# Mutating a nanobody against a bacterial peptidase domain

A tyrosine sits in one strand of this target, its aromatic ring flanked along the chain by an arginine and a lysine, shortly before a glutamate-rich loop. The target is a Peptidase S24/S26A/S26B/S26C domain-containing protein from Pseudomonadota, and the sequence may cover just one domain. The binder is a 117-residue nanobody.

Target: MSGGGCSELEPYALQVKGDSMSPEFWDGCIIIIDPGAQAVNGAYVVIDYDGDTIFRQFIVEGERRYLKALNEEYPVTELTGSFNVRGIVVQRAGRRRSQHKHCV

Starting nanobody: QVQLQESGGGLVQPGGSLRLSCAASGFPFRLYDMRWYRQAPGEEREFVAFISSSSSKINYADSVKGRFTISRDNGKNTLYLQMNSLKPEDTAVYFCVAAVGEDKYSWGQGTQVTVSS

This is the structural model for those sequences.
Amino acid sequence: MSGGGCSELEPYALQVKGDSMSPEFWDGCIIIIDPGAQAVNGAYVVIDYDGDTIFRQFIVEGERRYLKALNEEYPVTELTGSFNVRGIVVQRAGRRRSQHKHCV
Amino acid sequence: QVQLQESGGGLVQPGGSLRLSCAASGFPFRLYDMRWYRQAPGEEREFVAFISSSSSKINYADSVKGRFTISRDNGKNTLYLQMNSLKPEDTAVYFCVAAVGEDKYSWGQGTQVTVSS
Repeated sequence: MSGGGCSELEPYALQVKGDSMSPEFWDGCIIIIDPGAQAVNGAYVVIDYDGDTIFRQFIVEGERRYLKALNEEYPVTELTGSFNVRGIVVQRAGRRRSQHKHCV
Repeated sequence: QVQLQESGGGLVQPGGSLRLSCAASGFPFRLYDMRWYRQAPGEEREFVAFISSSSSKINYADSVKGRFTISRDNGKNTLYLQMNSLKPEDTAVYFCVAAVGEDKYSWGQGTQVTVSS
């Protein structure tokens, strides 16, 4: 059973580690992850890629996909192999409107 | 494939100005940091200028600071170098460079700039 976009999955909190998504998501801030949401262009994702779990902006250009850090000291990465989006960021500690997705 | 094509070089007198352009294709230019390098005859390639993907971070080599301005137009996939107050020491082949990964660069063919009276 694929898990894309179903509202049955509960959001959860993670603490950001590192400065790759600063200044908006500073080291140590708390983000709320929706594991049931599908990643779309521009979404902020927690993603497994190349043996690591990382936090990036997901960018779609045609059939090619990229991970971009908000901190421009980090290089852009093209996703050319297997990856797993664990979920998208819907809130940062007390500031974000809830986002809802329909089950597909 | 990453493709970078420089233009705008030429012969100019000391104190003159030139504007270099670099047309980029084969990659999503707006996501990538860009650089200019130059190489004078008999010298190693030398950093000239850096611009981040959003233009929020810009750096210059000390030798060109205040005289050269790097810029980009992400809508036209084009990198620029405005060169003012040119000196004979600026004579070099100028290269457009894309940072395509950690410690990996793609280089253009270069455009010759010659500053001579």

Every structure and every shift in binding described here is computed, and none has been checked by experiment. Each mutant is built on, and compared with, the working design, meaning the best one so far. Numbering is sequential along each chain and follows no antibody scheme.

## P28W/L31R

What do a large aromatic and a positive charge do in the nanobody's first binding loop, CDR1? The starting design cannot be placed reliably on the target, so Pro28 and Leu31 have no known partners. The mutant ranks lower. Its placement is also uncertain, leaving no contacts to explain why.

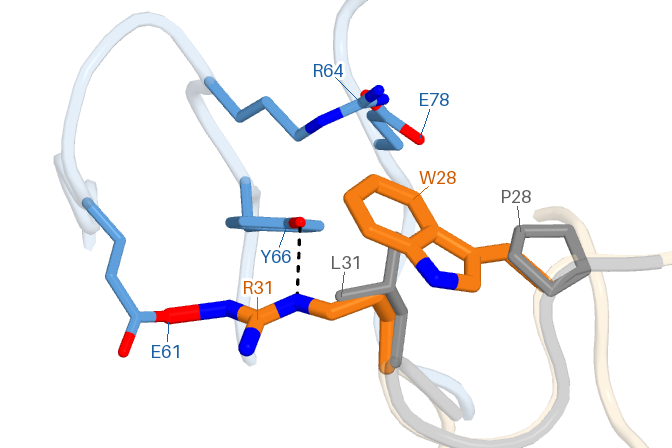
L31R/P28W near target Glu61, Arg64, Tyr66 and Glu78, with the old binder laid onto the new pose, old side chains gray, new ones orange and target residues blue. Only one of the repeated predictions is pictured each time, with dashes for its possible hydrogen bonds; some don't hold up in repeat predictions, and the text doesn't count them.

## G26E/E102F

What if CDR1 gains an acid while CDR3 trades one for an aromatic ring? Neither Gly26 nor Glu102 has established contacts. The pair is predicted to weaken binding, and the docking remains unresolved.

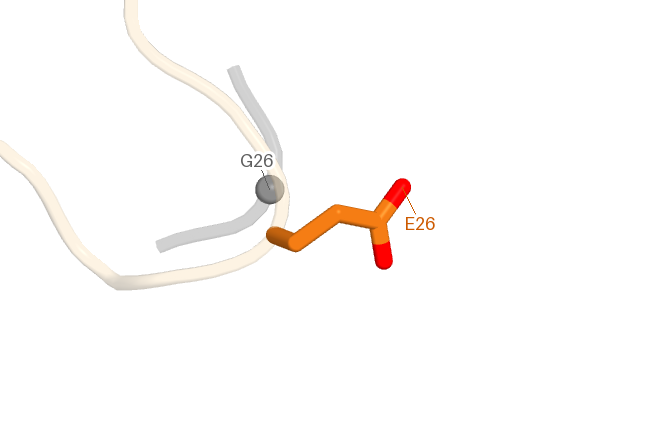
G26E, with no target residue close enough to draw.

## L31T/S52K

How does a small polar residue in CDR1 fare alongside a lysine in CDR2? The partners of Leu31 and Ser52 are unknown at this stage. This mutant is inferior by the score, with no trustworthy geometry to suggest a cause.

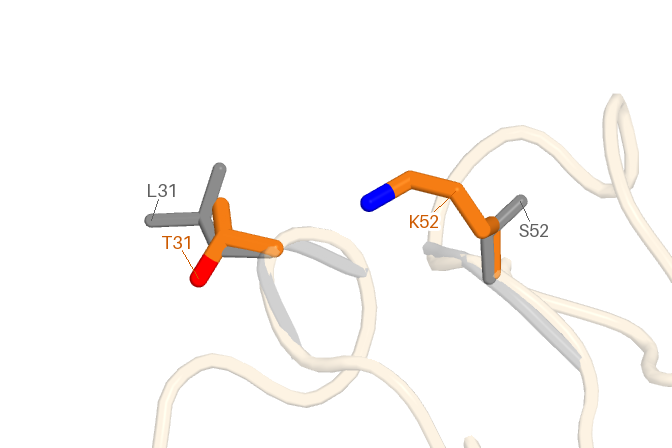
L31T/S52K, with the old binder laid onto the new pose and no target residue near enough to show.

## Y32F/S54Q

Does it matter if Tyr32 in CDR1 loses its hydroxyl and Ser54 in CDR2 grows into an amide? Neither can yet be assigned a contact. The modelled interaction gets weaker, and the nanobody still finds no definite position.

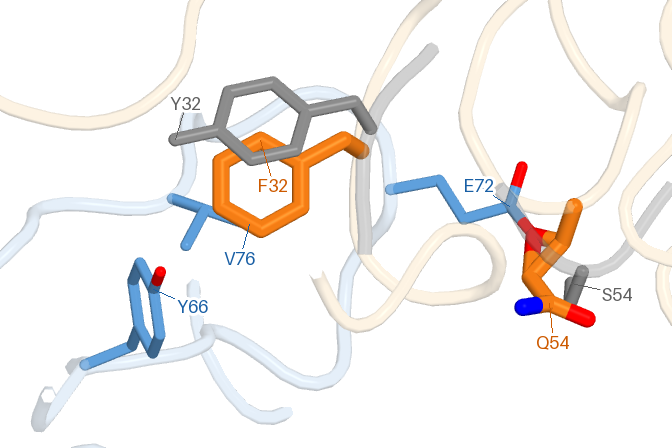
Y32F/S54Q with target Tyr66, Glu72 and Val76.

## S56K

What about a lone lysine in CDR2, replacing Ser56, whose partners are likewise undefined? The ranking hardly moves. The pose stays doubtful, and the serine is kept.

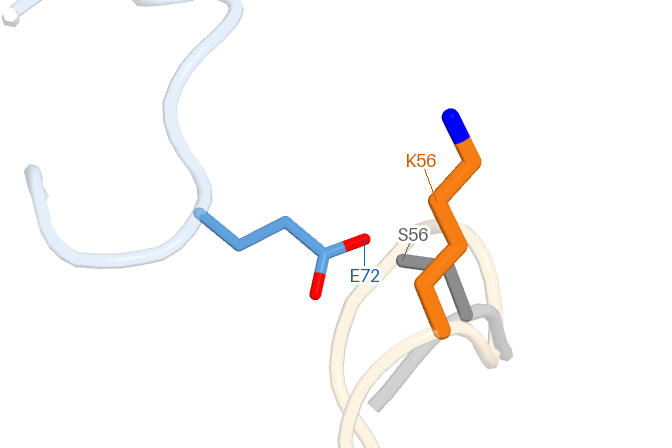
S56K with target Glu72.

## P28F/S53V

Does more hydrophobic surface on CDR1 and CDR2 make a difference? Pro28 and Ser53 have no dependable contacts to compare against. The mutant ranks lower, for reasons its uncertain placement cannot reveal.

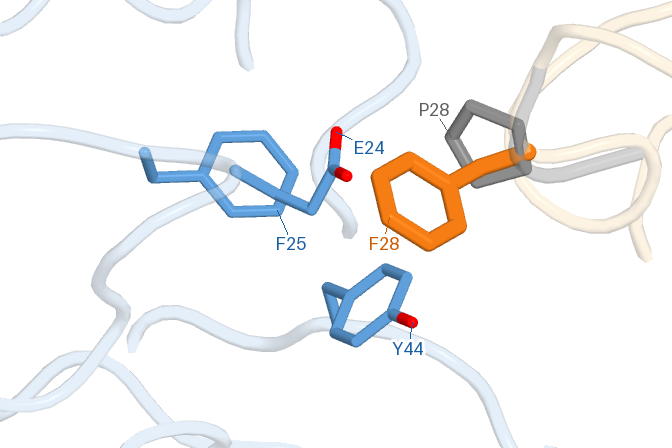
P28F near target Glu24, Phe25 and Tyr44, with the old binder laid onto the new pose.

## R30Y

What happens when Arg30 in CDR1, also without a known partner, becomes tyrosine? The mutation is predicted to strengthen binding, and a credible pose appears.

Tyr30 lies against target Glu61 and hydrogen-bonds to it. Arginine might seem the natural match for a glutamate, but tyrosine offers a donor on a flat, fairly rigid ring, which may help settle the loop. R30Y enters the working design.

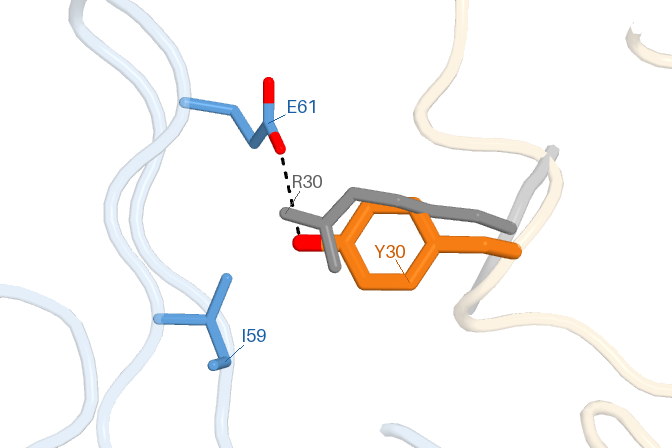
R30Y with target Ile59 and Glu61.

## S52N

How does an amide compare with the hydroxyl of Ser52, which touches target Glu72 and hydrogen-bonds to it? By the score, asparagine is inferior.

Asn52 still touches Glu72 but makes no hydrogen bond. The nanobody's Ser54 backbone also loses its bond to Glu72, and its Lys57 stops resting against target Glu73. The longer side chain probably disturbs a closely spaced set of CDR2 donors.

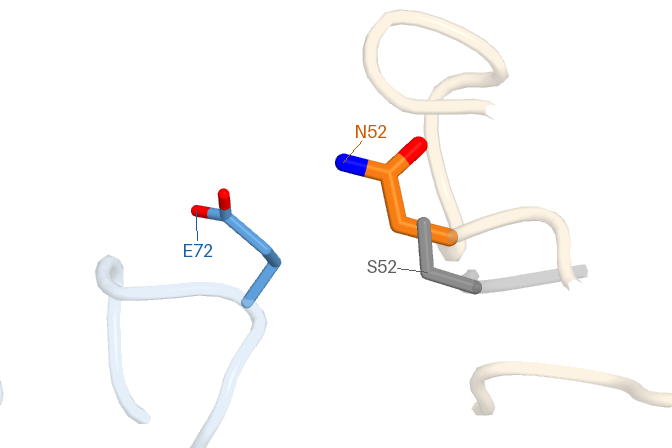
S52N with target Glu72.

## D33L/V100I

What comes of leucine at CDR1 position 33 and isoleucine at CDR3 position 100? Asp33 only grazes target Glu72, and Val100 has no consistent partner. The modelled interaction gets much stronger.

Leu33 nestles against target Glu73, Tyr74 and Pro75, while Ile100 just brushes target Val76. The nanobody's Lys57 gains a hydrogen bond to target Asn71. Replacing a negative charge beside an acidic loop with nonpolar packing is a plausible explanation, though neither mutation is tested alone. Both join the working design.

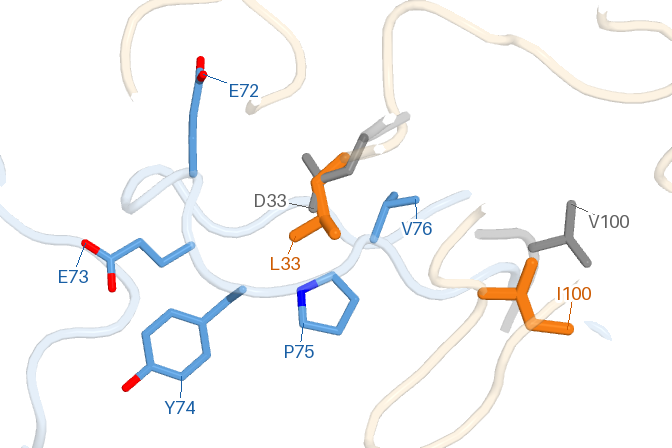
D33L/V100I with target Glu72, Glu73, Tyr74, Pro75 and Val76.

## L31V

How does a side chain one carbon shorter fare at position 31? In the working design, Leu31 sits against target Ile59, Tyr66, Lys68 and Val76. The valine mutant ranks far lower.

The nanobody can no longer be positioned reliably. Leucine's reach across this largely nonpolar patch, which includes the lysine's hydrocarbon stem, seems to anchor the interface.

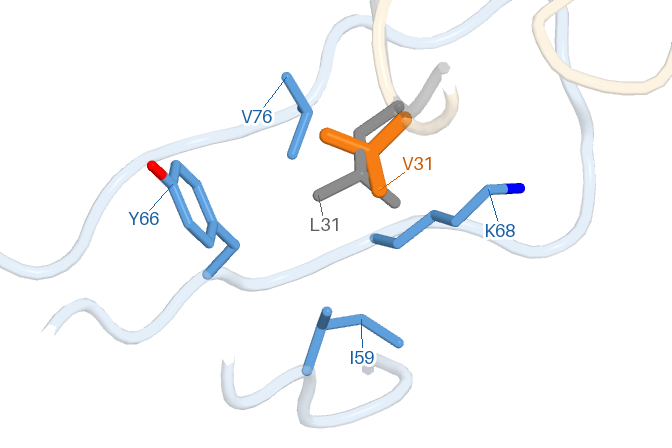
L31V with target Ile59, Tyr66, Lys68 and Val76.

## S52R/K57Q

What if CDR2's positive charge moves from position 57 to 52? Ser52 hydrogen-bonds to target Glu72, while Lys57 bonds to target Asn71 and lies along Glu73 in a salt bridge. Predicted binding weakens sharply.

Arg52 touches Glu72 without a hydrogen bond, and Gln57 holds nothing steadily. Some contacts appear, including backbone bonds from the nanobody's Leu31 to target Lys68 and its Ser53 to Glu72. However, CDR1 loses its packing with target Tyr66 through Tyr32, Val76 through Leu31 and Pro75 through Leu33. Crowding, the missing salt bridge or both could be responsible.

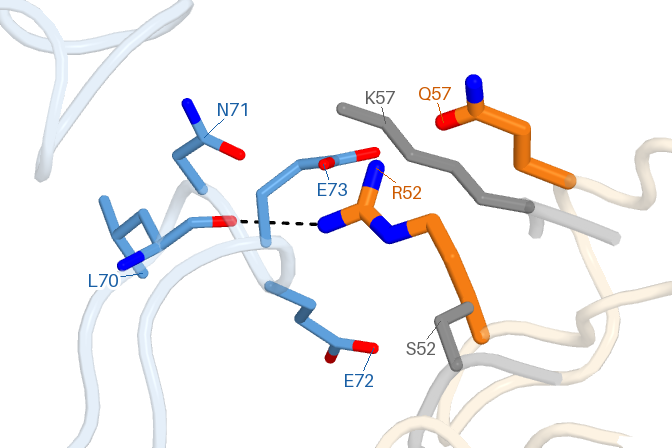
S52R/K57Q with target Leu70, Asn71, Glu72 and Glu73.

## S54H

What does histidine do in place of Ser54, which hydrogen-bonds to target Glu72 through both backbone and side chain? The mutant ranks lower.

His54 keeps only the backbone bond. The nanobody's Ser53 adds a backbone bond to Glu72, but its Lys57 loses the one to target Asn71. A small hydroxyl apparently suits this spot better than a ring.

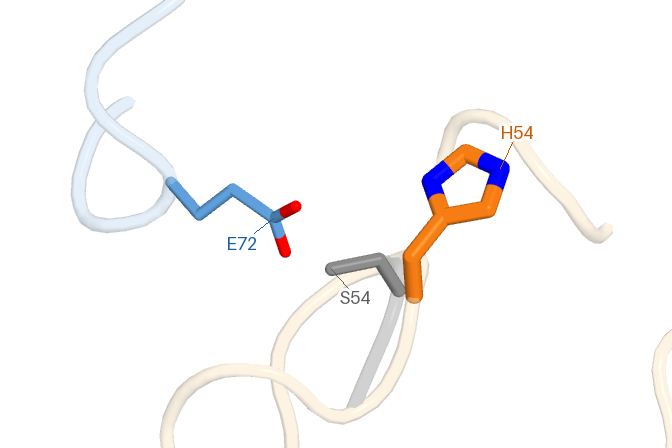
S54H with target Glu72.

## L31F

How does an aromatic ring compare with Leu31 on the target patch of Ile59, Tyr66, Lys68 and Val76? The modelled interaction becomes much weaker.

Phe31 reaches only Ile59 and Lys68. The nanobody's Tyr32 comes off Tyr66, and its Ser53 loses hydrogen bonds to target Lys68 and Glu72. Taken with the valine result, this suggests that shape matters here as well as hydrophobicity.

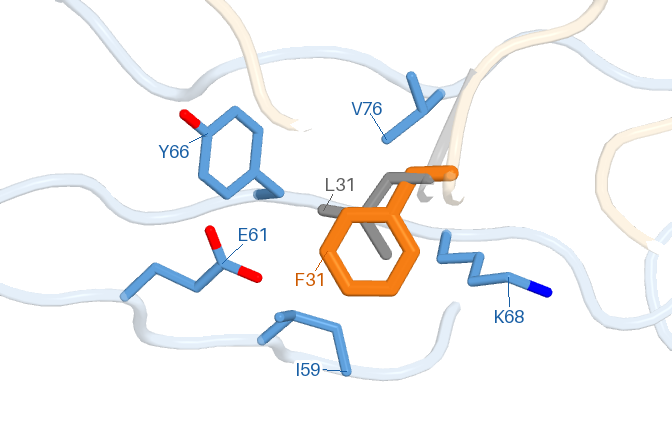
L31F with target Ile59, Glu61, Tyr66, Lys68 and Val76.

## G101A

What does a methyl group change at Gly101 in CDR3, which only skims target Pro75 and Val76? The ranking is essentially unchanged. Ala101 skims the same residues, so the methyl seems to fit without contributing much. Glycine stays.

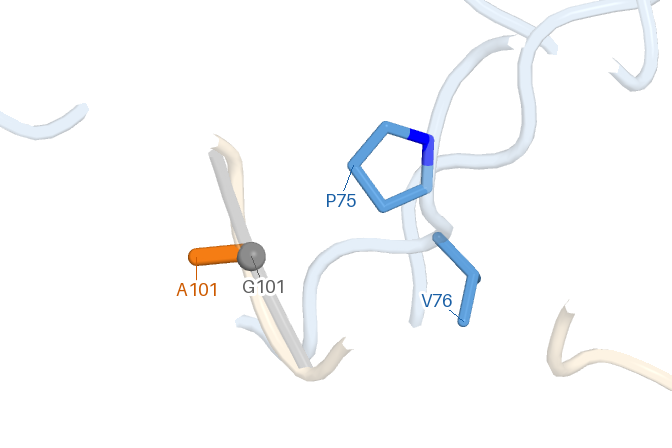
G101A with target Pro75 and Val76.

## F27T/S56P

What follows from threonine in CDR1 and proline in CDR2? Phe27 makes glancing contact with target Arg64, and Ser56 hydrogen-bonds to target Glu72. The mutant is far inferior by the score.

Thr27 still grazes Arg64, but Pro56, with no donor to offer, loses hold of the target. The nanobody's Ser55 gains a backbone bond to Glu72, while its Tyr32 leaves target Tyr66 and its Lys57 releases target Asn71. Either mutation might reshape its loop, and their effects cannot be separated.

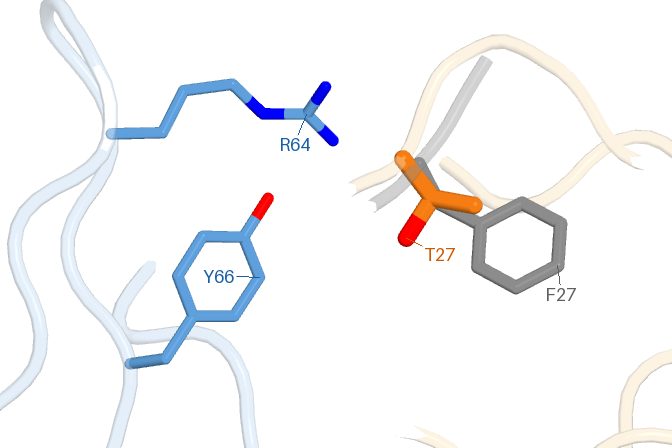
F27T with target Arg64 and Tyr66.

## G101Y

What about a much larger residue at Gly101, with its light touch on target Pro75 and Val76? Tyrosine is predicted to weaken binding greatly.

Tyr101 hydrogen-bonds to target Asp50 and rests against Thr77, so its contacts alone do not explain the drop. Since alanine is tolerated, the ring's bulk may strain CDR3.

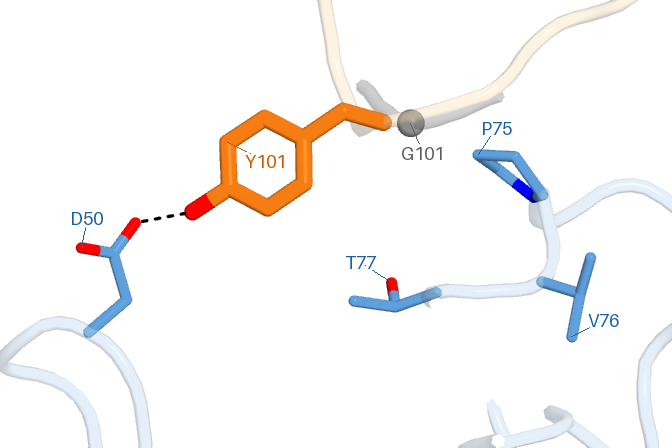
G101Y with target Asp50, Pro75, Val76 and Thr77.

## S54H/I100E

How does histidine in CDR2 combine with an acid in CDR3? Ser54 hydrogen-bonds to target Glu72, and Ile100 lightly touches target Val76. The pair ranks lower.

His54 leans on Glu72 and keeps the backbone bond. Glu100 bonds to the backbone of target Glu78 but sits near its negative side chain. New backbone bonds link the nanobody's Ser56 to Glu72 and its Gly101 to Val76, while its Leu31 loses target Ile59 and its Ser53 loses target Lys68 and Glu72. Charge repulsion may contribute, but S54H ranks lower even alone.

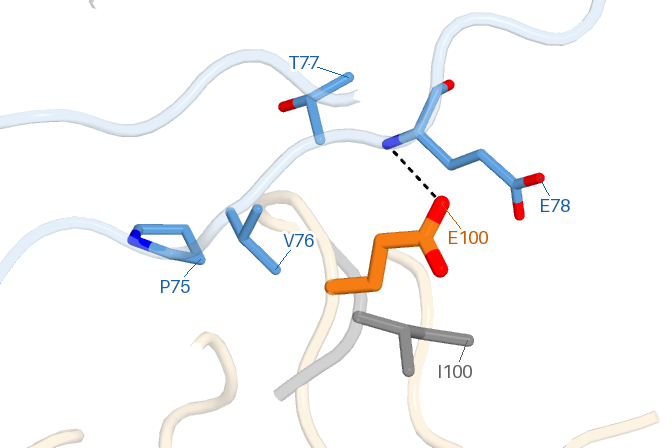
I100E with target Pro75, Val76, Thr77 and Glu78.

## G26D/L31V

What does an aspartate near target Arg64 do when paired with valine at position 31? Gly26 bonds to Arg64 through its backbone, and Leu31 spans target Ile59, Tyr66, Lys68 and Val76. The modelled interaction weakens greatly.

Asp26 retains the backbone bond without forming a salt bridge, and Val31 touches only Val76. Valine's short reach is the likely cause, given its similar result alone.

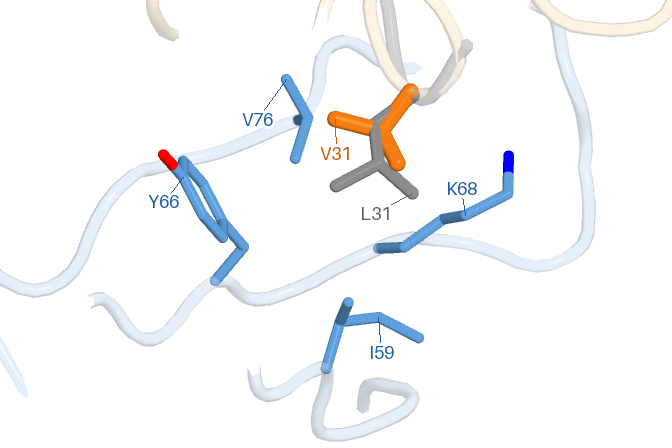
L31V with target Ile59, Tyr66, Lys68 and Val76.

## The resulting design

The best design overall carries R30Y/D33L/V100I. It ranks far higher than the start, and its interface is predicted with confidence.

Final nanobody: QVQLQESGGGLVQPGGSLRLSCAASGFPFYLYLMRWYRQAPGEEREFVAFISSSSSKINYADSVKGRFTISRDNGKNTLYLQMNSLKPEDTAVYFCVAAIGEDKYSWGQGTQVTVSS

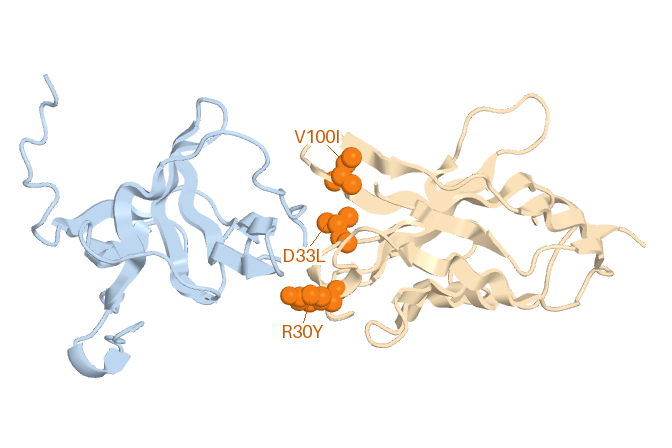
The whole complex, with the target pale blue, the nanobody pale orange and side chains that differ from the start as orange spheres.

## What this target wants from a binder

The predictions favor a CDR1 that fits closely against the target's strands and adjoining loop. Position 31 wants leucine, spanning target Ile59, Tyr66, Lys68 and Val76. Tyrosine at 30 pairs with target Glu61, and leucine at 33, favored together with isoleucine at 100, covers target Glu73, Tyr74 and Pro75. The nanobody's Pro28 and Tyr32 add packing around target Tyr66, while its Gly26 backbone bonds to target Arg64.

In CDR2, the models favor small hydrogen-bond donors: serines at 52, 53, 54 and 56 surround target Glu72, and Lys57 engages target Asn71 and Glu73. CDR3 stays at the margin, where glycine or alanine serves at 101.

The predictions argue against valine or phenylalanine at 31, larger residues at 52 or 54, and tyrosine at 101. Acids at 33 or 100, proline at 56 and loss of the lysine at 57 also look unfavorable, although that evidence comes only from paired mutations.